The target is a VapC family toxin from a type II toxin-antitoxin system of Geminicoccus: MIPEMQRFLLDTNIVVRWLYQPERIPLDIQDRLRRSVTAPMFSAVTPYELTLKSNIGKLGLDVADLLERLASYGFMELPVRAVHAVEAGRLPLFHRDPFDRLLVAQARIEDCILVTTDTQLAAFDVTVHHVPR

The starting minibinder has 68 residues: DEERLVREQARELRERFGNSPLLRRYRLESLDDFRRAAADFSERSRRSSSAEVFSILWHLRQALERIE

Predicted starting complex, target first:
């Protein structure tokens, strides 16, 4: 039961890769996500990060279309709650990206495996599945 | 063979979700049955926060990708 209850939280770039560039996710990680009994999750942080990057001209992505695709695939949204925000603020300061800190905090509190390209996030005492850049 | 893939995917879904009342009402005997179920669960997910609904939809989409 415990192995079948593994819950996966995808960081923002993994969400984007799954939808538009799945070949950039290793096949073994793709297989683990596809075989997961529970739907993989994306954080409410992800649409915030993507919308912000689009507004400042760093990204030409239609966030509304992305959210529709996630819903139609069955990805589950993980809402951000105050407990996540407090934990994110308490994390050690060696990694300062607020989006990554919130994702780590959510993964720790919700007992999720965080799927990410950033190997440094494992230093936050969170279970990480690493995707090469 | 589409027919064999349909049977294999239906068996896998039943194994994962066993006696779920949400899935049990679907026959899953054809590609069109899978398409109909996926459409129904997609609509259902818009009104639901149930992890079971999202998980069933996730696996219906995986099945369709393997059959199609």
């Amino acid at each position: 039961m415990i192995p079948e209850m593994q819950r996966f939280l995808l960081d923002t770039n993994i969400v984007v890769r799954w939808l538009y560039q799945p070949e950039r996710i290793p096949l073994d990680i793709q297989d683990r996500l596809r075989r997961s009994v529970t739907a993989p999750m994306f954080s409410a942080v992800t649409p915030y990060e993507l919308t912000l990057k689009s507004n400042i001209g760093k990204l030409g992505l239609d966030v509304a279309d992305l959210l529709e695709r996630l819903a139609s695939y069955g990805f589950m949204e993980l809402p951000v709650r105050a407990v996540h925000a407090v934990e994110a603020g308490r994390l050690p300061l060696f990694h300062r990206d607020p989006f990554d800190r919130l994702l780590v905090a959510q993964a720790r509190i919700e007992d999720c495996i965080l799927v990410t390209t950033d190997t440094q996030l494992a230093a936050f005492d969170v279970t990480v599945h690493h995707v090469p850049r | 063979d589409e027919e064999r893939l349909v049977r294999e995917q239906a068996r896998e879904l039943r194994e994962r979700f066993g006696n779920s009342p949400l899935l049990r009402r679907y026959r899953l005997e054809s590609l069109d049955d899978f398409r109909r179920a996926a459409a129904d669960f997609s609509e259902r997910s818009r009104r639901s926060s149930s992890a079971e609904v999202f998980s069933i939809l996730w696996h219906l989409r995986q099945a369709l990708e393997r059959i199609e």

Every structure and every judgment about binding here comes from computation, with no experimental measurement behind it.

The site joins two stretches of the target, Leu33 to Pro40 and Glu68 to Met76, with Trp18. It offers a hydrophobic patch formed by Trp18, Leu33, Ala39, Pro40 and Phe75, accessible backbone for hydrogen bonding, and the charged side chains of Arg34 and Glu68. The starting binder meets it mainly with its third helix, placing Trp58 on the patch and Phe54 against target Gly74 and Met76. Its first helix reaches target Arg35, and its second reaches target Glu68. Each design is made from the current lead, initially the starting binder, and compared with it. All substitutions are in the binder.

## Design 1: position 16

Arg16 to Leu, in the first helix, is predicted to strengthen binding. The arginine hydrogen-bonds to the backbone of target Arg35, whereas the leucine only grazes target Val37. Elsewhere, binder Phe17 settles against that valine and binder Arg61 against target Ser72, so the benefit may come from closer packing by other residues. This design becomes the current lead.

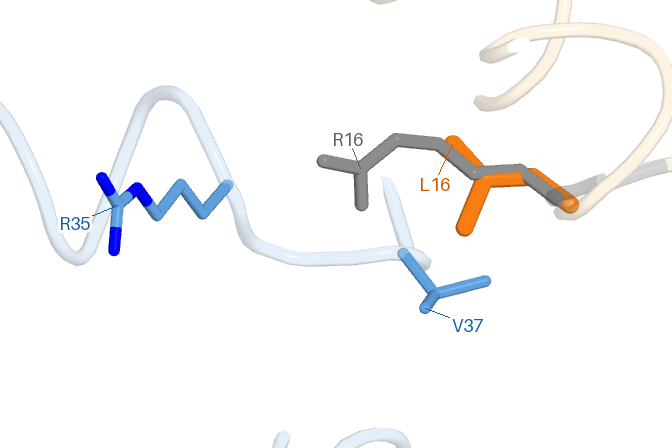
Arg16 to Leu, with the old side chain in gray, the new one in orange, and target Arg35 and Val37 in blue. Each close-up shows one of several predicted models, with close polar atoms joined by dashes; the text follows the consensus of the predictions, so the two can differ.

## Design 2: positions 55 and 65

Ser55 to Asn and Glu65 to Asp, both in the third helix, are predicted to be tolerated. Like the serine, the asparagine rests on target Thr38 and hydrogen-bonds to the backbone of target Ala39. The shorter aspartate gives up a salt bridge to target Arg34 and a hydrogen bond to target Tyr73, which suggests that these links are dispensable here. The lead is unchanged.

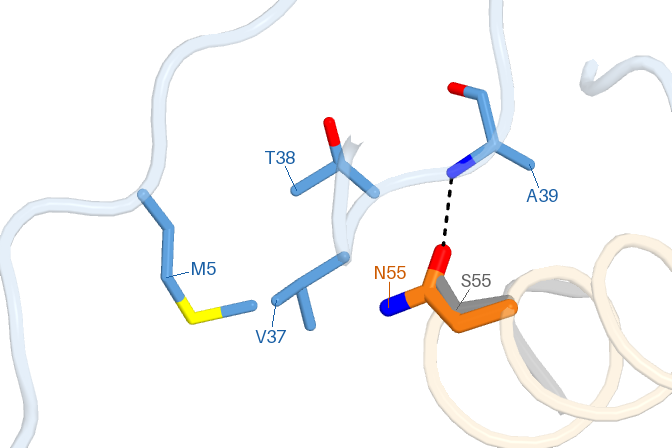
Ser55 to Asn, with target Met5, Val37, Thr38 and Ala39.

## Design 3: position 58

Trp58 to Phe, in the third helix, leaves predicted binding about the same. The smaller ring still covers target Trp18, Leu33, Pro40 and Phe75, but without the indole NH it cannot bond to the Leu33 backbone. Binder His59 takes up a bond to that backbone, perhaps compensating. The lead retains tryptophan.

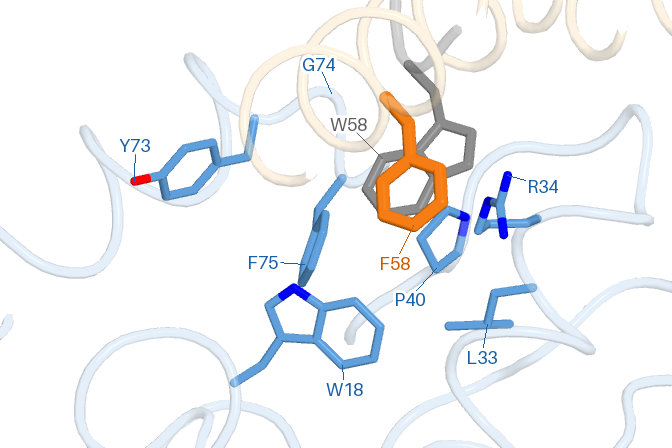
Trp58 to Phe, among target residues including Trp18, Leu33, Pro40 and Phe75.

## Design 4: positions 42 and 55

Ser42 to Arg, in the second helix, together with Ser55 to Gly is predicted to be advantageous. Ser42 has no lasting partner, but the long, positive arginine forms a salt bridge with target Glu68 and lies along target Ala71 and Ser72. Gly55 surrenders the serine's packing and hydrogen bond, only skimming target Val37 and Ala39. The arginine's contacts are a plausible source of the gain, although the two substitutions are not separated. Both are carried forward.

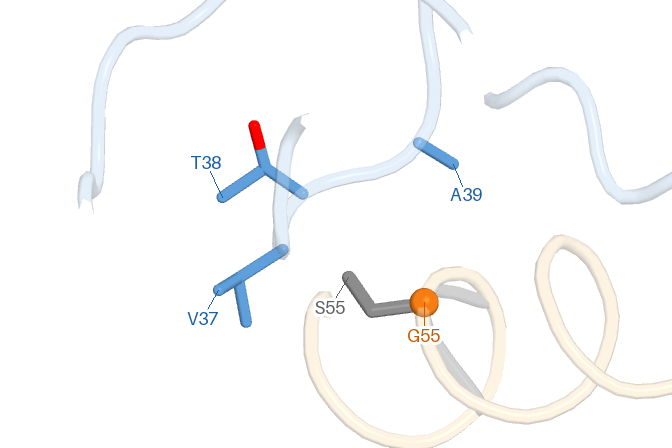
Ser55 to Gly, beside target Val37, Thr38 and Ala39.

## Design 5: positions 62 and 65

Combining Gln62 to Ile with Glu65 to Arg, in the third helix, has little predicted effect on binding. Both original residues engage target Arg34, through a backbone hydrogen bond and a salt bridge respectively. The isoleucine leans on target Trp18 instead, and the arginine makes only glancing contacts. Binder Glu12 now pairs with target Arg34, which may offset the losses. Neither substitution is kept.

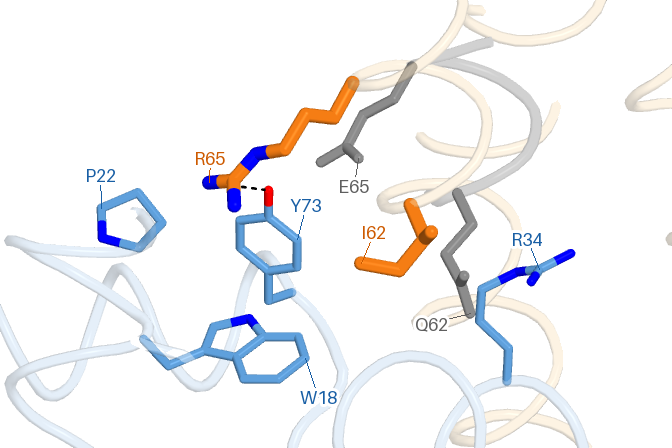
Gln62 to Ile and Glu65 to Arg, with target Trp18, Pro22, Arg34 and Tyr73.

## Design 6: positions 17 and 57

Phe17 to Met in the first helix and Leu57 to Met in the third are together predicted to weaken binding. Met17 still meets target Val37, and Met57 keeps target Gly74 while adding Ser72, so the contacts do not explain the decline. Flexible methionines may cost more to hold in place than the residues they replace. The lead stands.

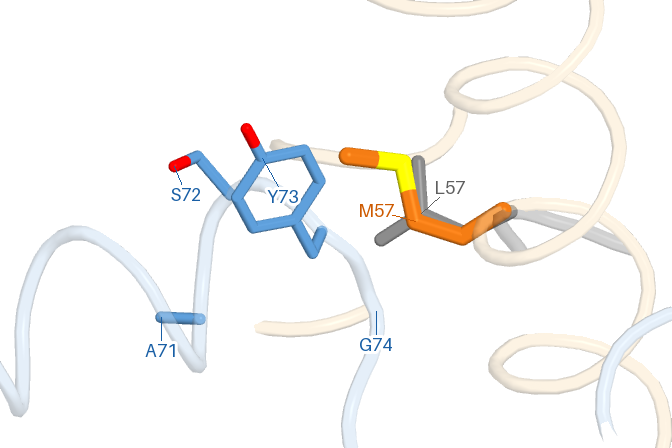
Leu57 to Met, alongside target Ala71, Ser72, Tyr73 and Gly74.

## Design 7: position 61

Arg61 to Met, in the third helix, is predicted to be tolerated. Either side chain lies against target Tyr73, suggesting that this contact needs only the arginine's hydrocarbon stem. The salt bridge to target Glu68 passes from binder Arg42 to binder Arg46. The substitution is not adopted.

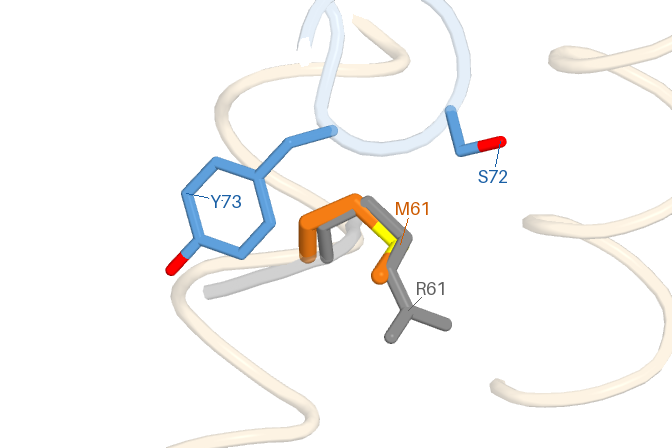
Arg61 to Met, next to target Ser72 and Tyr73.

## Design 8: positions 57 and 59

The pairing of Leu57 to Ala with His59 to Arg, in the third helix, is predicted to be damaging. The short alanine loses the leucine's contact with target Gly74, and binder Phe54 also leaves that glycine. Arg59 stays against target Arg35 but moves the backbone hydrogen bond from target Ser36 to Arg34. Thinner packing over the glycine is a possible cause, though either substitution could be responsible. Both are dropped.

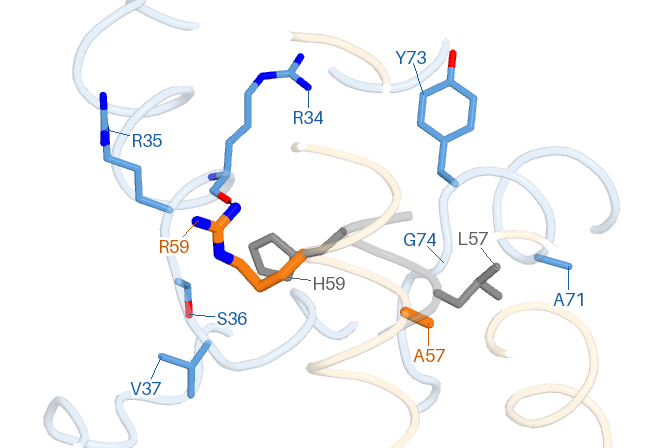
Leu57 to Ala and His59 to Arg, with target residues including Arg34, Arg35, Ser36 and Gly74.

## Design 9: position 42

Arg42 to Trp is predicted to weaken binding greatly. The arginine pairs with target Glu68 and runs along target Ala71 and Ser72. The variant cannot be placed reliably on the target, so its contacts are unknown. A rigid, neutral indole cannot make the salt bridge and may be too broad for this spot. The lead keeps Arg42.

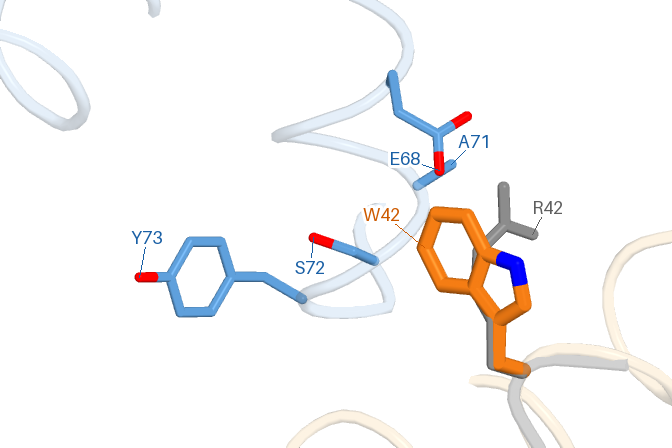
Arg42 to Trp, superimposed on the earlier design's pose, with target Glu68, Ala71, Ser72 and Tyr73.

## Design 10: positions 15 and 54

With Glu15 to Ala in the first helix and Phe54 to His in the third, binding is predicted to strengthen. Neither residue at position 15 holds a target contact. Phe54 covers target Gly74, Phe75 and Met76, while histidine keeps a ring against the methionine and adds a hydrogen bond to the glycine's backbone. Binder Leu16 also gains target Met1, and binder Leu57 gains target Tyr73. A polar ring may suit this mix of backbone and nonpolar surface, but the credit belongs to the pair, and both enter the lead.

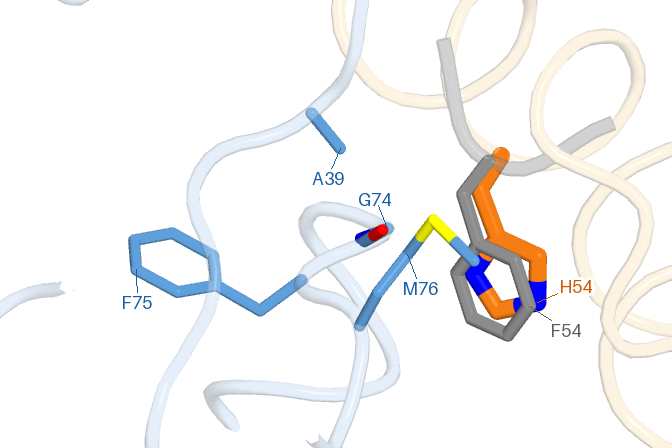
Phe54 to His, with target Ala39, Gly74, Phe75 and Met76.

## Design 11: position 51

Ala51 to Trp, early in the third helix, is predicted to be severely damaging. The alanine just brushes target Met76, and no dependable bound arrangement emerges for the tryptophan variant. Light contact need not mean spare room, and the large ring probably keeps the helix from seating. Ala51 stays.

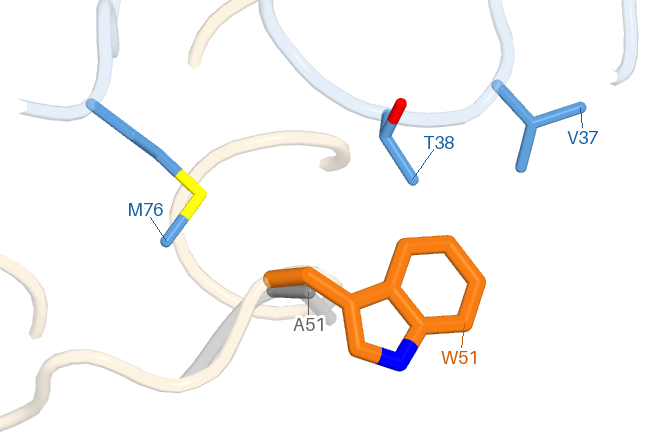
Ala51 to Trp, overlaid on the earlier design's pose, with target Val37, Thr38 and Met76.

## Design 12: position 61

Arg61 to Met, now made in the lead containing His54, is again predicted to be neutral. Methionine preserves the contact with target Tyr73 but loses the packing and backbone hydrogen bond at target Ser72. Binder Arg42 bonds to that backbone instead and releases target Glu68, so neighboring polar groups appear able to trade partners. The lead is unchanged.

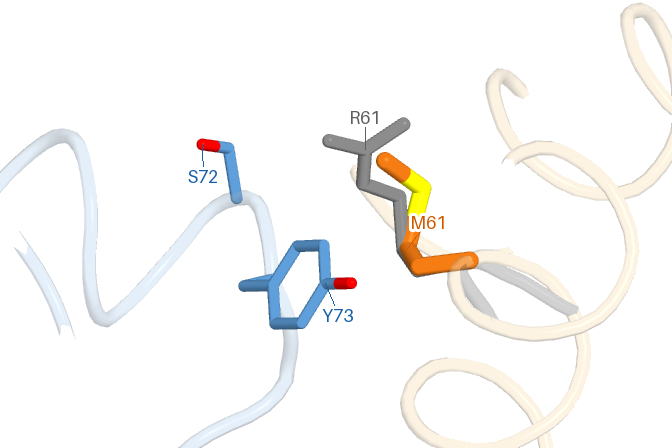
Arg61 to Met, with target Ser72 and Tyr73.

## Design 13: positions 5 and 62

Leu5 to Arg, in the first helix, combined with Gln62 to Val is predicted to weaken binding. Position 5 has no persistent target contact in either form. Valine still touches target Arg34 but cannot make the glutamine's hydrogen bond to its backbone. Isoleucine loses that bond in Design 5 with no net penalty, so this is an incomplete explanation. Valine's modest helix propensity, or an effect of Arg5 on the binder's fold, could contribute. The pair is set aside.

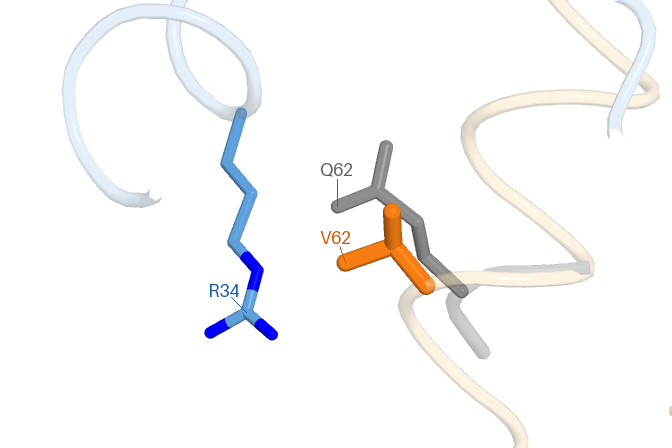
Gln62 to Val, beside target Arg34.

## Design 14: position 66

Arg66 to Glu, near the end of the third helix, makes little difference to predicted binding. The arginine scarcely reaches target Arg34, and the glutamate finds no stable partner, so the reversed charge seems to have little to act on. Arg66 remains.

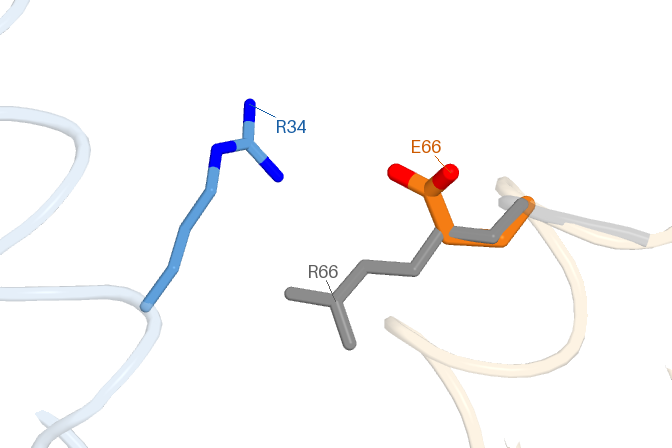
Arg66 to Glu, with target Arg34.

## Design 15: position 58

Trp58 to Phe, made in the current lead, is predicted to be advantageous. The phenyl ring holds target Trp18, Leu33, Ala39, Pro40 and Phe75, while giving up target Arg34, Tyr73 and the bond to the Leu33 backbone. Binder Glu12 gains a salt bridge with target Arg34, and binder Leu16 exchanges target Met1 for Ser36 and Val37. Binder His54 loses its hydrogen bond to target Gly74.

The same substitution is neutral in Design 3, so its value appears to depend on the changes adopted since. The smaller ring may now let the first helix sit more closely. Phe58 joins the lead.

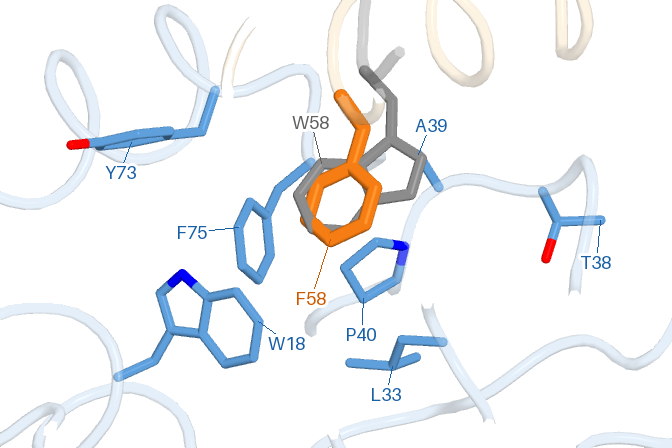
Trp58 to Phe, with target residues including Trp18, Leu33, Ala39, Pro40 and Phe75.

## Design 16: position 49

Ser49 to Gly, in the loop before the third helix, is predicted to be tolerated. Both residues lie at the fringe of target Met76. Binder Ala15 and Leu16 pick up contacts with target Met1, with no evident benefit, and the lead keeps its serine.

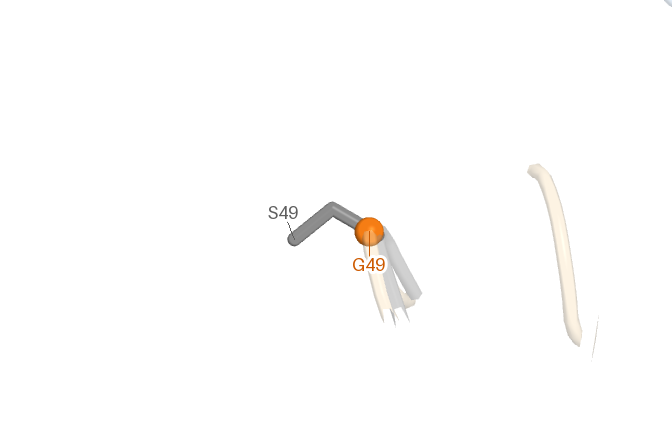
Ser49 to Gly, with no target residue near enough to be shown.

## Design 17: position 58

Phe58 to Asn is predicted to weaken binding sharply. Asparagine retains target Ala39 and bonds to the backbone of target Tyr73, but abandons target Trp18, Leu33, Pro40 and Phe75. Binder Glu12 and Leu16 also lose their hold on target Arg34, Ser36 and Val37. A small polar group apparently cannot replace the hydrophobic burial that either aromatic ring provides. Phe58 is retained.

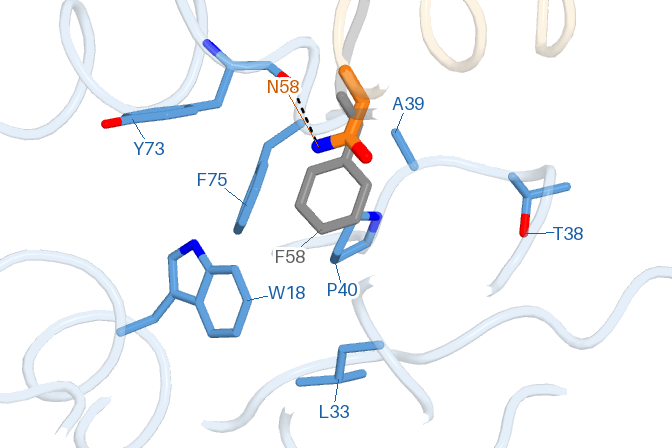
Phe58 to Asn, with target residues including Trp18, Leu33, Ala39, Tyr73 and Phe75.

## Design 18: position 66

Arg66 to Glu, repeated in the lead containing Phe58, leaves predicted binding essentially level. Here the arginine lies against target Arg34, bringing like charges together, and glutamate turns that encounter into a salt bridge. The contacts alone would suggest a gain, but a charge pair near the helix end may be largely screened by water. The lead stands.

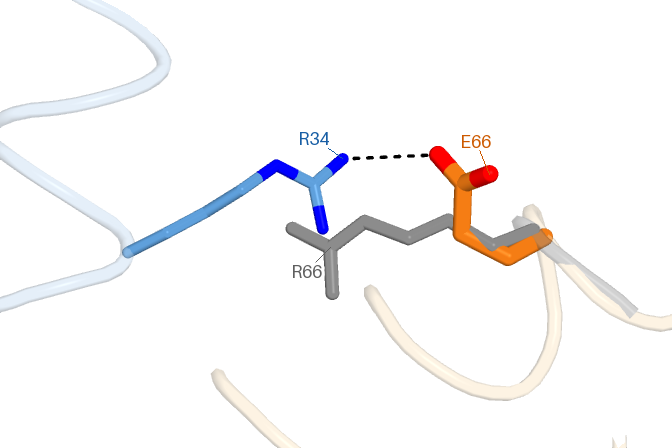
Arg66 to Glu, next to target Arg34.

## Design 19: positions 4 and 66

Arg4 to Ala, in the first helix, together with Arg66 to Glu is predicted to be tolerated. Position 4 has no regular target partner before or after. Glu66 again pairs with target Arg34, supporting the inference that this salt bridge adds little. Neither substitution is carried forward.

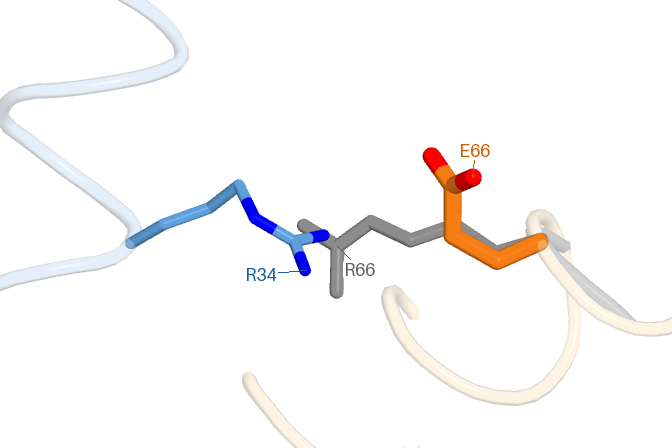
Arg66 to Glu, shown with target Arg34.

## What this target wants from a binder

The best overall is Design 15: DEERLVREQARELRALFGNSPLLRRYRLESLDDFRRAAADFRERSRRSSSAEVHGILFHLRQALERIE

It carries Glu15 to Ala, Arg16 to Leu, Ser42 to Arg, Phe54 to His, Ser55 to Gly and Trp58 to Phe. Its interface is modelled with confidence, and its predicted binding is far better than that of the starting binder.

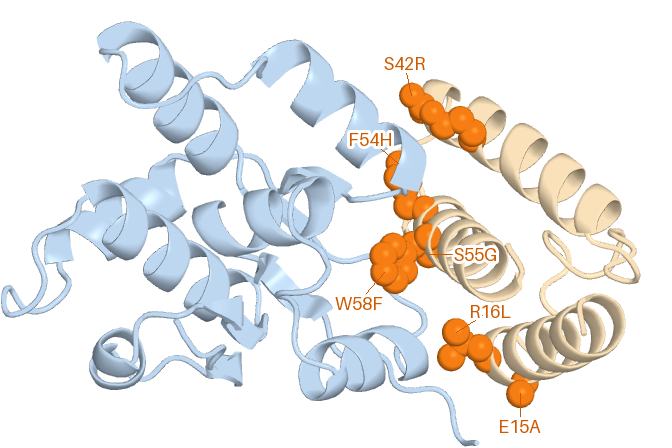
The final complex, with the target in pale blue, the binder in pale orange, and side chains that differ from the start as orange spheres.

The predictions favor an aromatic residue at binder position 58, covering target Trp18, Leu33, Ala39, Pro40 and Phe75. Phenylalanine matches or surpasses tryptophan, depending on the surrounding sequence. Along the same helix, they favor a ring at position 54 against target Gly74 and Met76, and leucine at 57 against target Tyr73 and Gly74, although both positions are varied only in pairs. The best design also has small residues at 51 and 55, and His59 bonded to the backbone of target Ser36.

On the supporting helices, the predictions prefer leucine to arginine at binder position 16, beside the target's Val37 loop, and support a long, positive side chain at 42, near target Glu68. Binder position 61 accepts arginine or methionine against target Tyr73, and charge at binder positions 65 and 66 appears to matter little. The changes most strongly disfavored are tryptophan at 42 or 51, and a small polar residue such as asparagine in place of the ring at 58.